The surface this binder covers runs across helices, strand edges and loops, mixing hydrophobic side chains with charged ones. It belongs to a cyanobacterial VapC family toxin from a type II toxin-antitoxin system. The binder has 81 residues, forming three helices and a short strand. Every structure and outcome here is a computational prediction, and nothing comes from an assay.

Target sequence: MVIHPTFTNDAEKAKLIEMTKDAIVVAPASIDWEVGNAFSAMLKRSRIDLQQAIEAIEVYQEIPLEIVEIDLKEAVRLAAKFNIYAYDAYILQCAIEHRLPLISLDKNLVEIAKREGIQVIEVEPS

Starting binder: MRRRKRRSRSFSLSSLIILAEVFEIIKVAVAIKGVTPELEKELKKKAKEALKELEKQGLSSKEKKAFIILLILFLIQKFKQ

Backbone model:
């Protein structure tokens, strides 16, 4: 099976274009390093081979991201406050500092974000 | 004058599953700029539809969650050209 956003008619496509025209995914600069680290770990344990990793990286690279800077001191304060790991603290600080909604299926991060007053876009986990 | 042609992209299921596993490993989360209530409603609808299709694939709960994030990112990306 091949997964891509499929649209069965021009009216559905036009509606989605209008709804998404000003939307963009935002992430801290560290996202590439997190992704790369996960791929290297999968290679080390022989979960995938190199050709599979490259093809999946090509999928990842089709996602345009707006890379933004964050205040590292504030990110570390969040990590200490909530006992969370680096990327979770970075994306949380990114959402706070830039006043952006967050998407995550991680229930712990979602709960922390709500307590910090960050809008969470809840996309039907389960 | 140079004409641009739009082309639909498709990726193998195996590559999408691998990337979803990566997203699960790193506990991926992203922020979104420019989200309207209408877009949020449509994202929820598409996520629910994708979950029903993923139930047919026998994926674990973690794999399905990561795949939903991946689908949302591609939904937003597809209209950026």
């Amino acid at each position: 099976m091949v997964i891509h956003p499929t649209f069965t008619n021009d009216a559905e496509k036009a509606k989605l274009i209008e709804m998404t025209k000003d939307a963009i995914v935002v992430a801290p600069a560290s996202i590439d390093w997190e992704v790369g680290n996960a791929f290297s770990a999968m290679l080390k344990r022989s979960r995938i081979d190199l050709q599979q990793a490259i093809e999946a990286i090509e999928v990842y690279q089709e996602i345009p991201l707006e890379i933004v800077e964050i205040d590292l001191k504030e990110a570390v304060r969040l990590a200490a406050k909530f006992n969370i790991y680096a990327y979770d603290a970075y994306i949380l600080q990114c959402a706070i500092e830039h006043r952006l909604p967050l998407i995550s299926l991680d229930k712990n991060l979602v709960e922390i974000a709500k307590r910090e007053g960050i809008q969470v876009i809840e996309v039907e986990p389960s | 004058m140079r004409r641009r042609k739009r082309r639909s992209r498709s990726f193998s299921l195996s590559s999408l599953i691998i990337l979803a596993e990566v997203f699960e490993i790193i506990k991926v989360a992203v922020a979104i700029k420019g989200v309207t209530p209408e877009l949020e409603k449509e994202l929820k609808k598409k996520a629910k539809e994708a979950l029903k299709e993923l139930e047919k694939q026998g994926l674990s709960s973690k794999e399905k969650k990561a795949f939903i994030i991946l689908l949302i990112l591609f939904l937003i990306q597809k209209f950026k050209q």

Each candidate adds mutations to the template, the best binder so far, and is compared with it.

## Four scattered positions

What does R9K/I26M/A47F/I76V do? Binder R9 pairs with target E62, I26 touches target E34, I76 touches target A23, and A47 has no steady partner.

Predicted affinity barely moves, and the template stays. K9, M26 and V76 keep the old contacts, with M26 also reaching target V35, while F47 finds none. The changes at the interface are probably too conservative to matter.

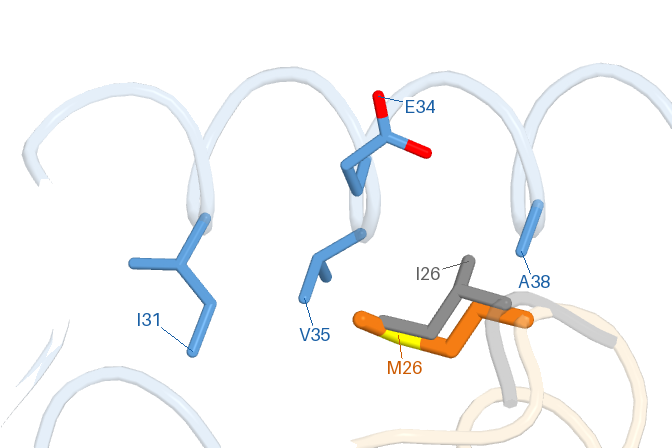
I26M near target E34, V35 and A38, with the old side chain gray, the new one orange and target residues blue. These views use one predicted model apiece and draw its polar contacts as dashes; the discussion ignores those that don't recur across predictions.

## Leucine on the strand

How about R6Q/A29L/A66V/Q77N? Binder A29 nestles against target I91 and S104, its backbone bonded to target Y87. R6 is near target K13, A66 grazes target L105, and Q77 meets target P64.

This candidate underperforms in silico. L29 adds target D88 and L109 but loses the Y87 hydrogen bond. Leucine may be too bulky here, though the other mutations could contribute.

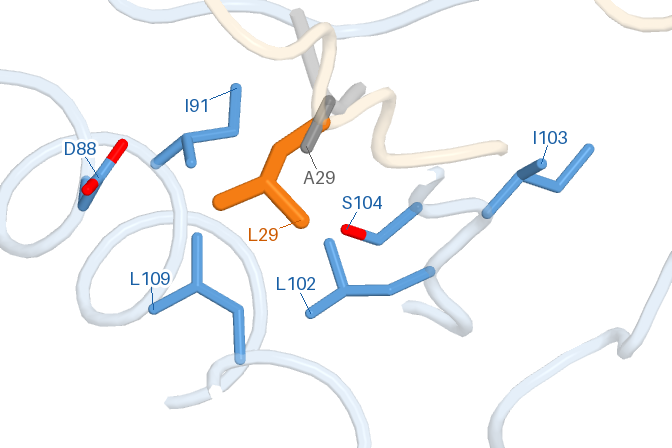
A29L among target D88, I91, S104 and L109.

## Serine in the first helix

What happens with L19S, at a leucine that rests on target V59 and Y60?

Predicted affinity decreases sharply. S19 touches target A56 and V59 but not Y60. A small polar side chain likely leaves this hydrophobic patch poorly covered.

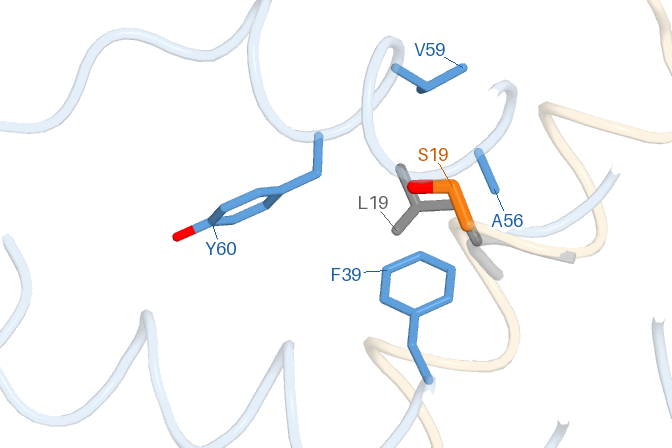
L19S beside target A56, V59 and Y60.

## Glutamate at the same spot

Would L19E, a longer replacement, do differently against target V59 and Y60?

It too is expected to reduce affinity greatly. E19 also misses target Y60 and puts a charge on a greasy surface. Both results suggest that the position needs hydrophobic bulk, and L19 stays.

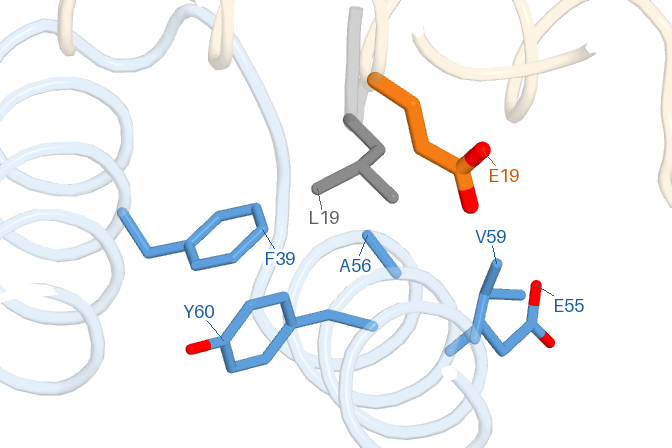
L19E near target A56, V59 and Y60.

## Histidine and methionine

What follows from I26H/K46M? Binder I26 lies against target E34, and K46 forms a salt bridge with target E12.

The pair underperforms in silico. H26 shifts to target A38, while M46 touches target L16 and cannot keep the salt bridge. Either the lost charge pair or the more polar residue at 26 could be responsible.

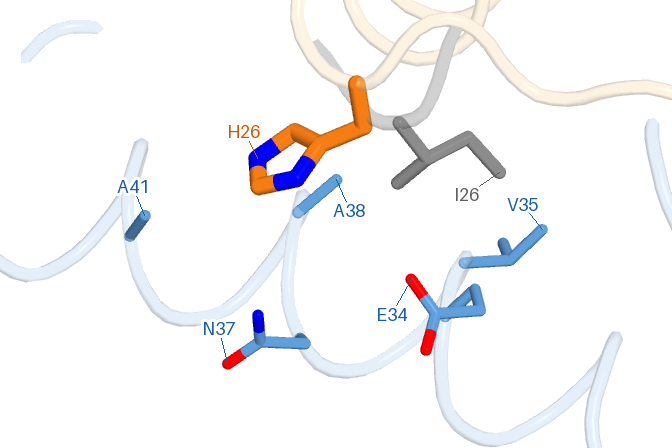
I26H near target E34, V35 and A38.

## The first residue

Can M1Q matter, when the binder's M1 has no steady target contact?

Predicted affinity increases, and this becomes the template. Q1 has no steady partner either, so the contacts do not explain the gain.

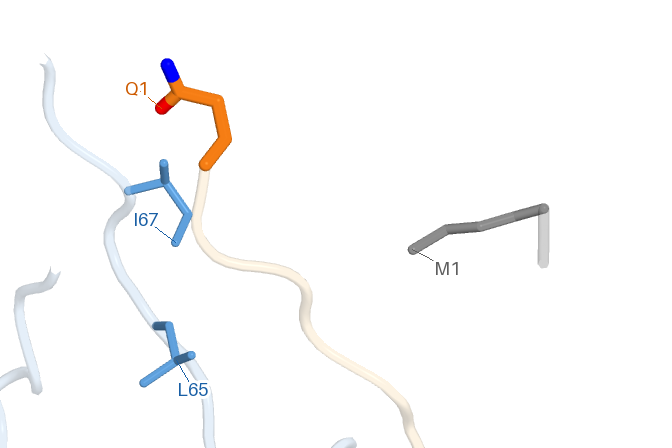
M1Q near target L65 and I67, with the old binder laid onto the new pose.

## A ring in the third helix

How does K65Y fare, replacing a lysine that lies along target L105, V123 and P125?

It is expected to reduce affinity and is dropped. Y65 keeps target L105 and P125 but loses V123, and binder K44 loses its hydrogen bond to the backbone of target E122. A rigid ring may fit here less easily than a flexible chain.

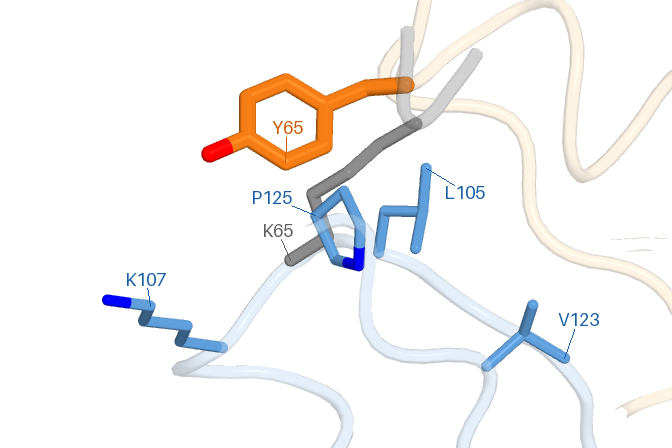
K65Y beside target L105, V123 and P125.

## Alanine and leucine

What about S15A/F74L? Binder S15 only brushes target E55, A56 and V59, while F74 leans on target V59.

The candidate outperforms in silico and takes over as template. A15 settles against target E55, and L74 reaches target I3, V59, E62 and I63. Leucine may fit this mostly hydrophobic patch better, and alanine favors helices, but neither mutation is tested alone.

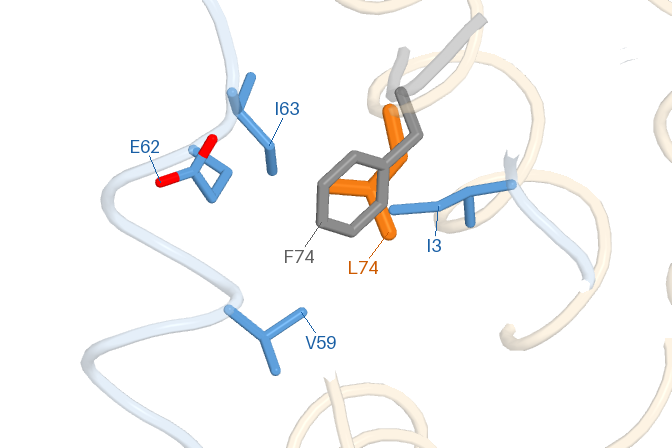
F74L among target I3, V59, E62 and I63.

## The strand and the third helix

What does K33Y/F79T bring? Binder K33 pairs its backbone with target I24, touches target L100 and forms a salt bridge with target E66. F79 covers target P5, F7, L16 and T20.

Predicted affinity decreases steeply, and the complex cannot be modelled with confidence, so there are no new contacts to read. Giving up a charge pair and an aromatic side chain together may be too costly.

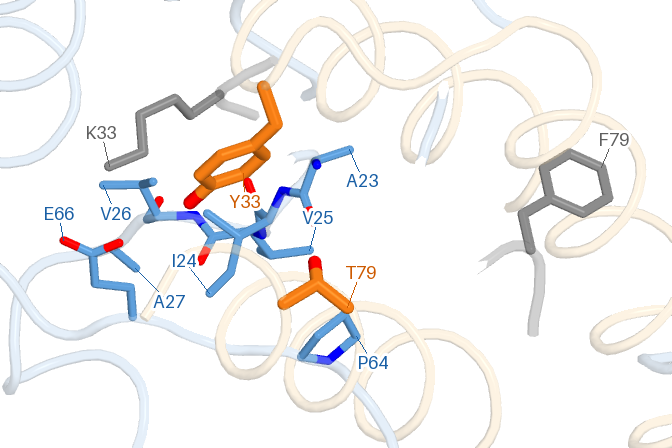
K33Y/F79T laid onto the template's pose, with target I24, V26 and E66 among the residues drawn.

## An arginine in the tail

Does R7T make a difference at a binder position with no steady partner?

The prediction is essentially unchanged, so R7 stays. T7 makes no lasting contact either, as expected of a side chain outside the interface.

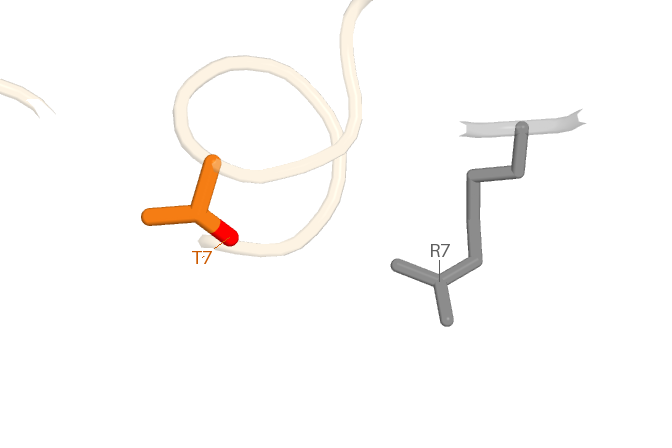
R7T with the old binder laid onto the new pose and no target residue close enough to draw.

## Two added charges

How does A50K/F79E compare? Binder A50 grazes target V2, and F79 sits on the patch around target F7 and L16.

Predicted affinity holds about level, and the template is kept. E79 merely brushes target I17, but K50 touches target P5 and hydrogen-bonds to the backbone of target H4. These gains may offset the loss, or F79 may matter less than its contacts suggest. That casts suspicion on K33Y in the previous change at 79, without proving it responsible.

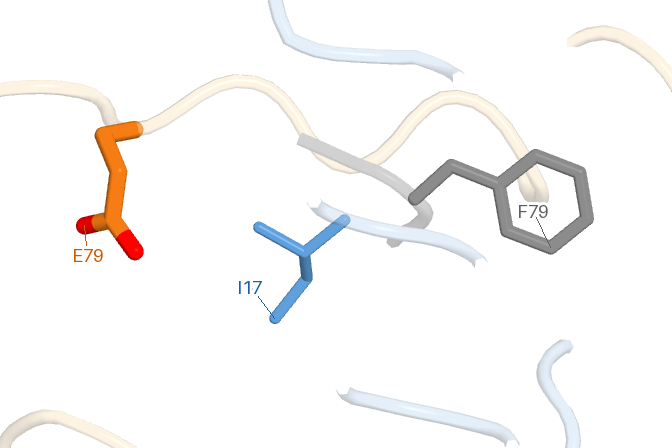
F79E near target I17, with the old binder laid onto the new pose.

## Two shorter side chains

What comes of E42D/I72A? Binder E42 touches target L16 and sits near the like-charged target E12, while I72 skims target I103 and V123.

Predicted affinity decreases. D42 moves away from target E12 but trades L16 for M19, and A72 only skims target V123. Nearby, binder E38 loses its salt bridge with target K15. Lost contacts may outweigh any relief from repulsion.

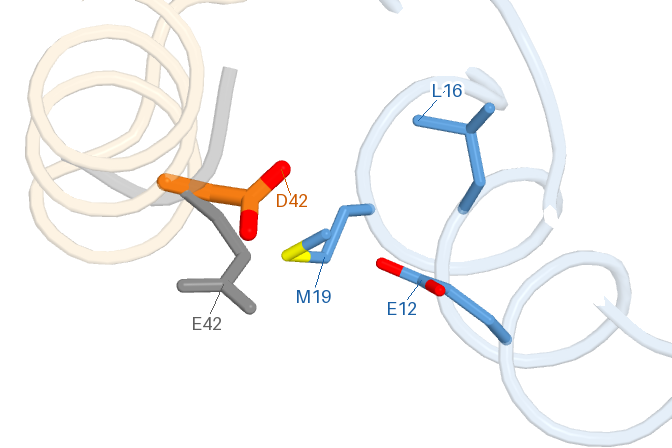
E42D with target E12, L16 and M19.

## A serine, two leucines and an asparagine

Where does A29S/I32L/I68L/K80N lead? Binder A29 sits by target Y87, I91 and S104, and I32 touches target I103. I68 meets target V123 and P125, and K80 bonds to the backbone of target A23.

The set is expected to enhance affinity and becomes the template. S29 keeps alanine's contacts and adds a hydrogen bond to target S104, while L32 extends to target V25 and I121. L68 keeps the same partners, and N80 has none. A small hydroxyl and wider hydrophobic coverage plausibly help, though the credit cannot be divided.

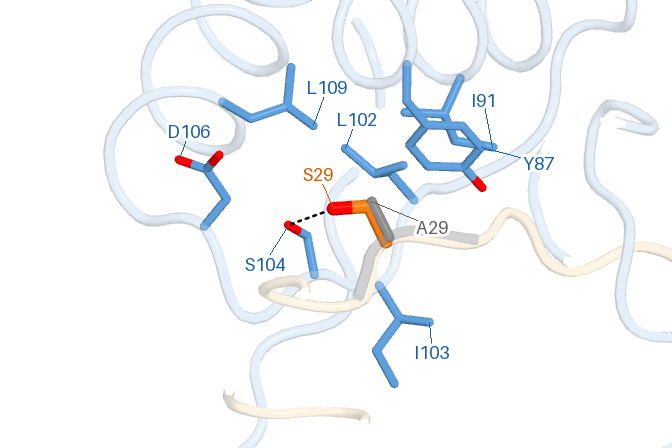
A29S near target Y87, I91 and S104.

## A charge reversal

What is the effect of R9K/K65E? Binder R9 pairs with target E62, and K65 lies on target L105.

The two designs are about even in silico, so the template stands. K9 keeps its salt bridge, and E65 still touches target L105 while pairing with target K107. An exposed salt bridge may add little because water competes for both charges.

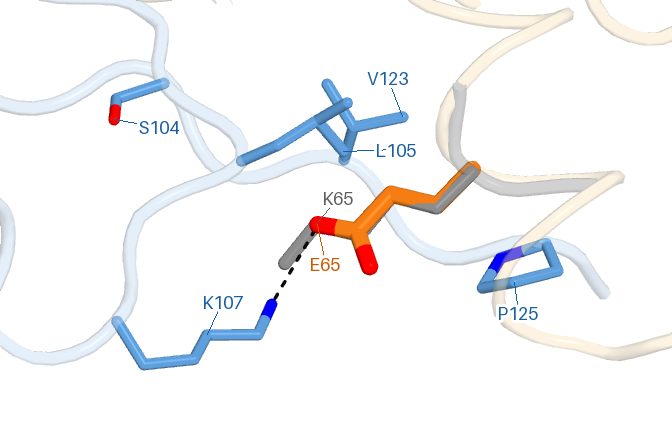
K65E beside target L105 and K107.

## The C-terminus

Does Q81E change anything, given that binder Q81 has no steady contact?

Predicted affinity stays much the same, and the mutation is left behind. E81 also engages nothing, so its charge probably stays in solvent.

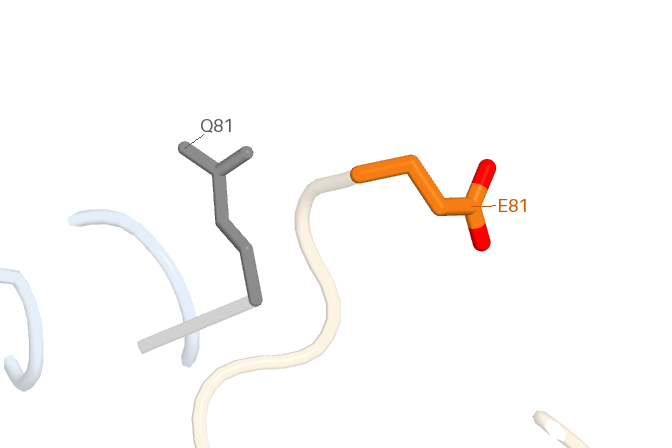
Q81E with the old binder laid onto the new pose and no target residue within drawing range.

## Aromatic side chains

How does R4N/A31Y/K33H/L73W perform? Binder A31 and K33 pair with the strand carrying target I24 and V26, and K33 also bridges to target E66. L73 touches target V25 and I63, while R4 is free.

It underperforms in silico. Y31 reaches many more target residues, including I91, C94 and L102, and W73 adds target L65. The backbone pairing survives, but H33 lacks the E66 salt bridge. That loss or crowding by the rings may outweigh the extra contacts.

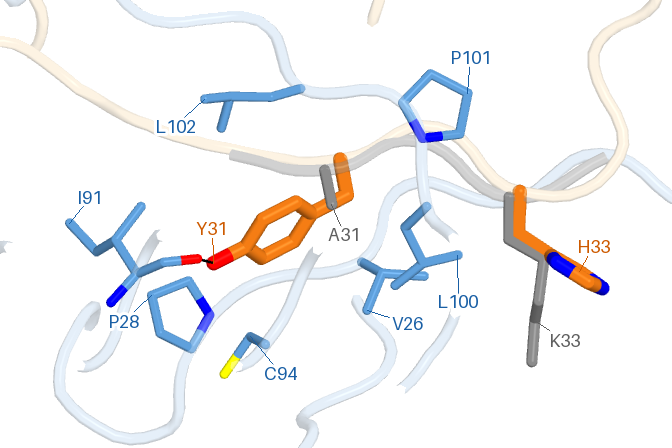
A31Y/K33H with target V26, I91, C94, L100 and L102.

## Along the third helix

What happens with A66L/I69P/L70M/L73N? Binder I69 lies on target I103, L105 and V123, and L73 on target V25 and I63. A66 and L70 lightly touch target L105 and I63, respectively.

Predicted affinity falls heavily. L66, P69 and M70 have no steady contacts, and N73 only grazes target I3. Proline likely disrupts the helix, while asparagine removes hydrophobic surface.

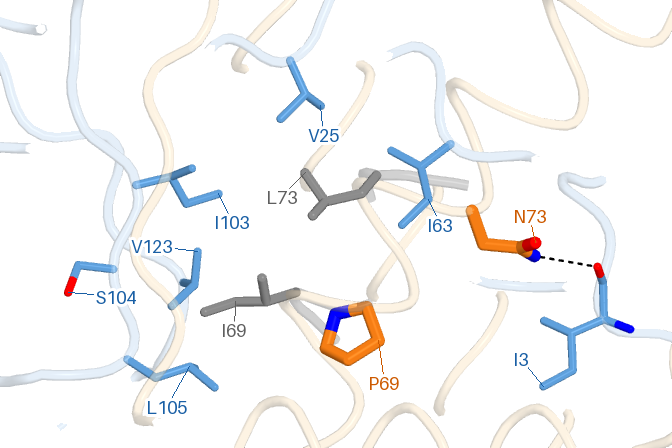
I69P/L73N near target V25, I63, I103, L105 and V123.

## What this target wants

The best design carries M1Q/S15A/A29S/I32L/I68L/F74L/K80N. It far outperforms the starting binder in silico, and its interface is modelled with confidence.

Final binder: QRRRKRRSRSFSLSALIILAEVFEIIKVSVALKGVTPELEKELKKKAKEALKELEKQGLSSKEKKAFLILLILLLIQKFNQ

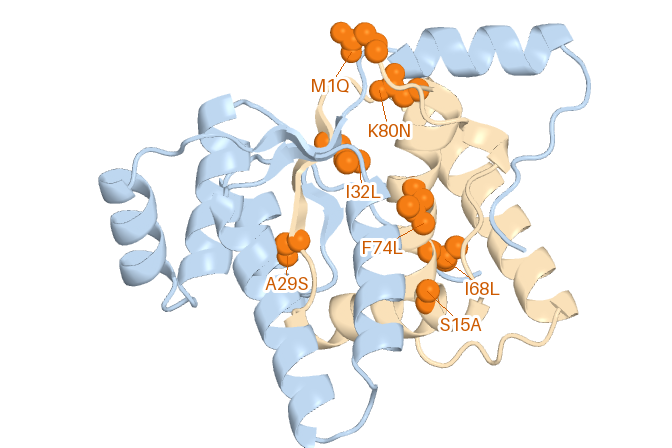
The final complex, with the target pale blue, the binder pale orange and side chains that differ from the start as orange spheres.

The predictions favor hydrophobic side chains on the binder's first and third helices. The clearest case is L19 on target V59 and Y60, where both serine and glutamate are costly. Evidence from combined mutations also supports aliphatic residues at binder positions 69, 73 and 74, facing target I103, L105, V25 and I63.

Along the binder's strand, they favor backbone pairing with the target, small residues at 29 and 31, leucine at 32 and a lysine at 33 that can reach target E66. Binder K46 also looks worth keeping opposite target E12, while position 65 appears to accept either charge.

The predictions argue against polar residues at binder position 19, tyrosine at 65 and, less directly, proline in the third helix or bulky additions to the strand.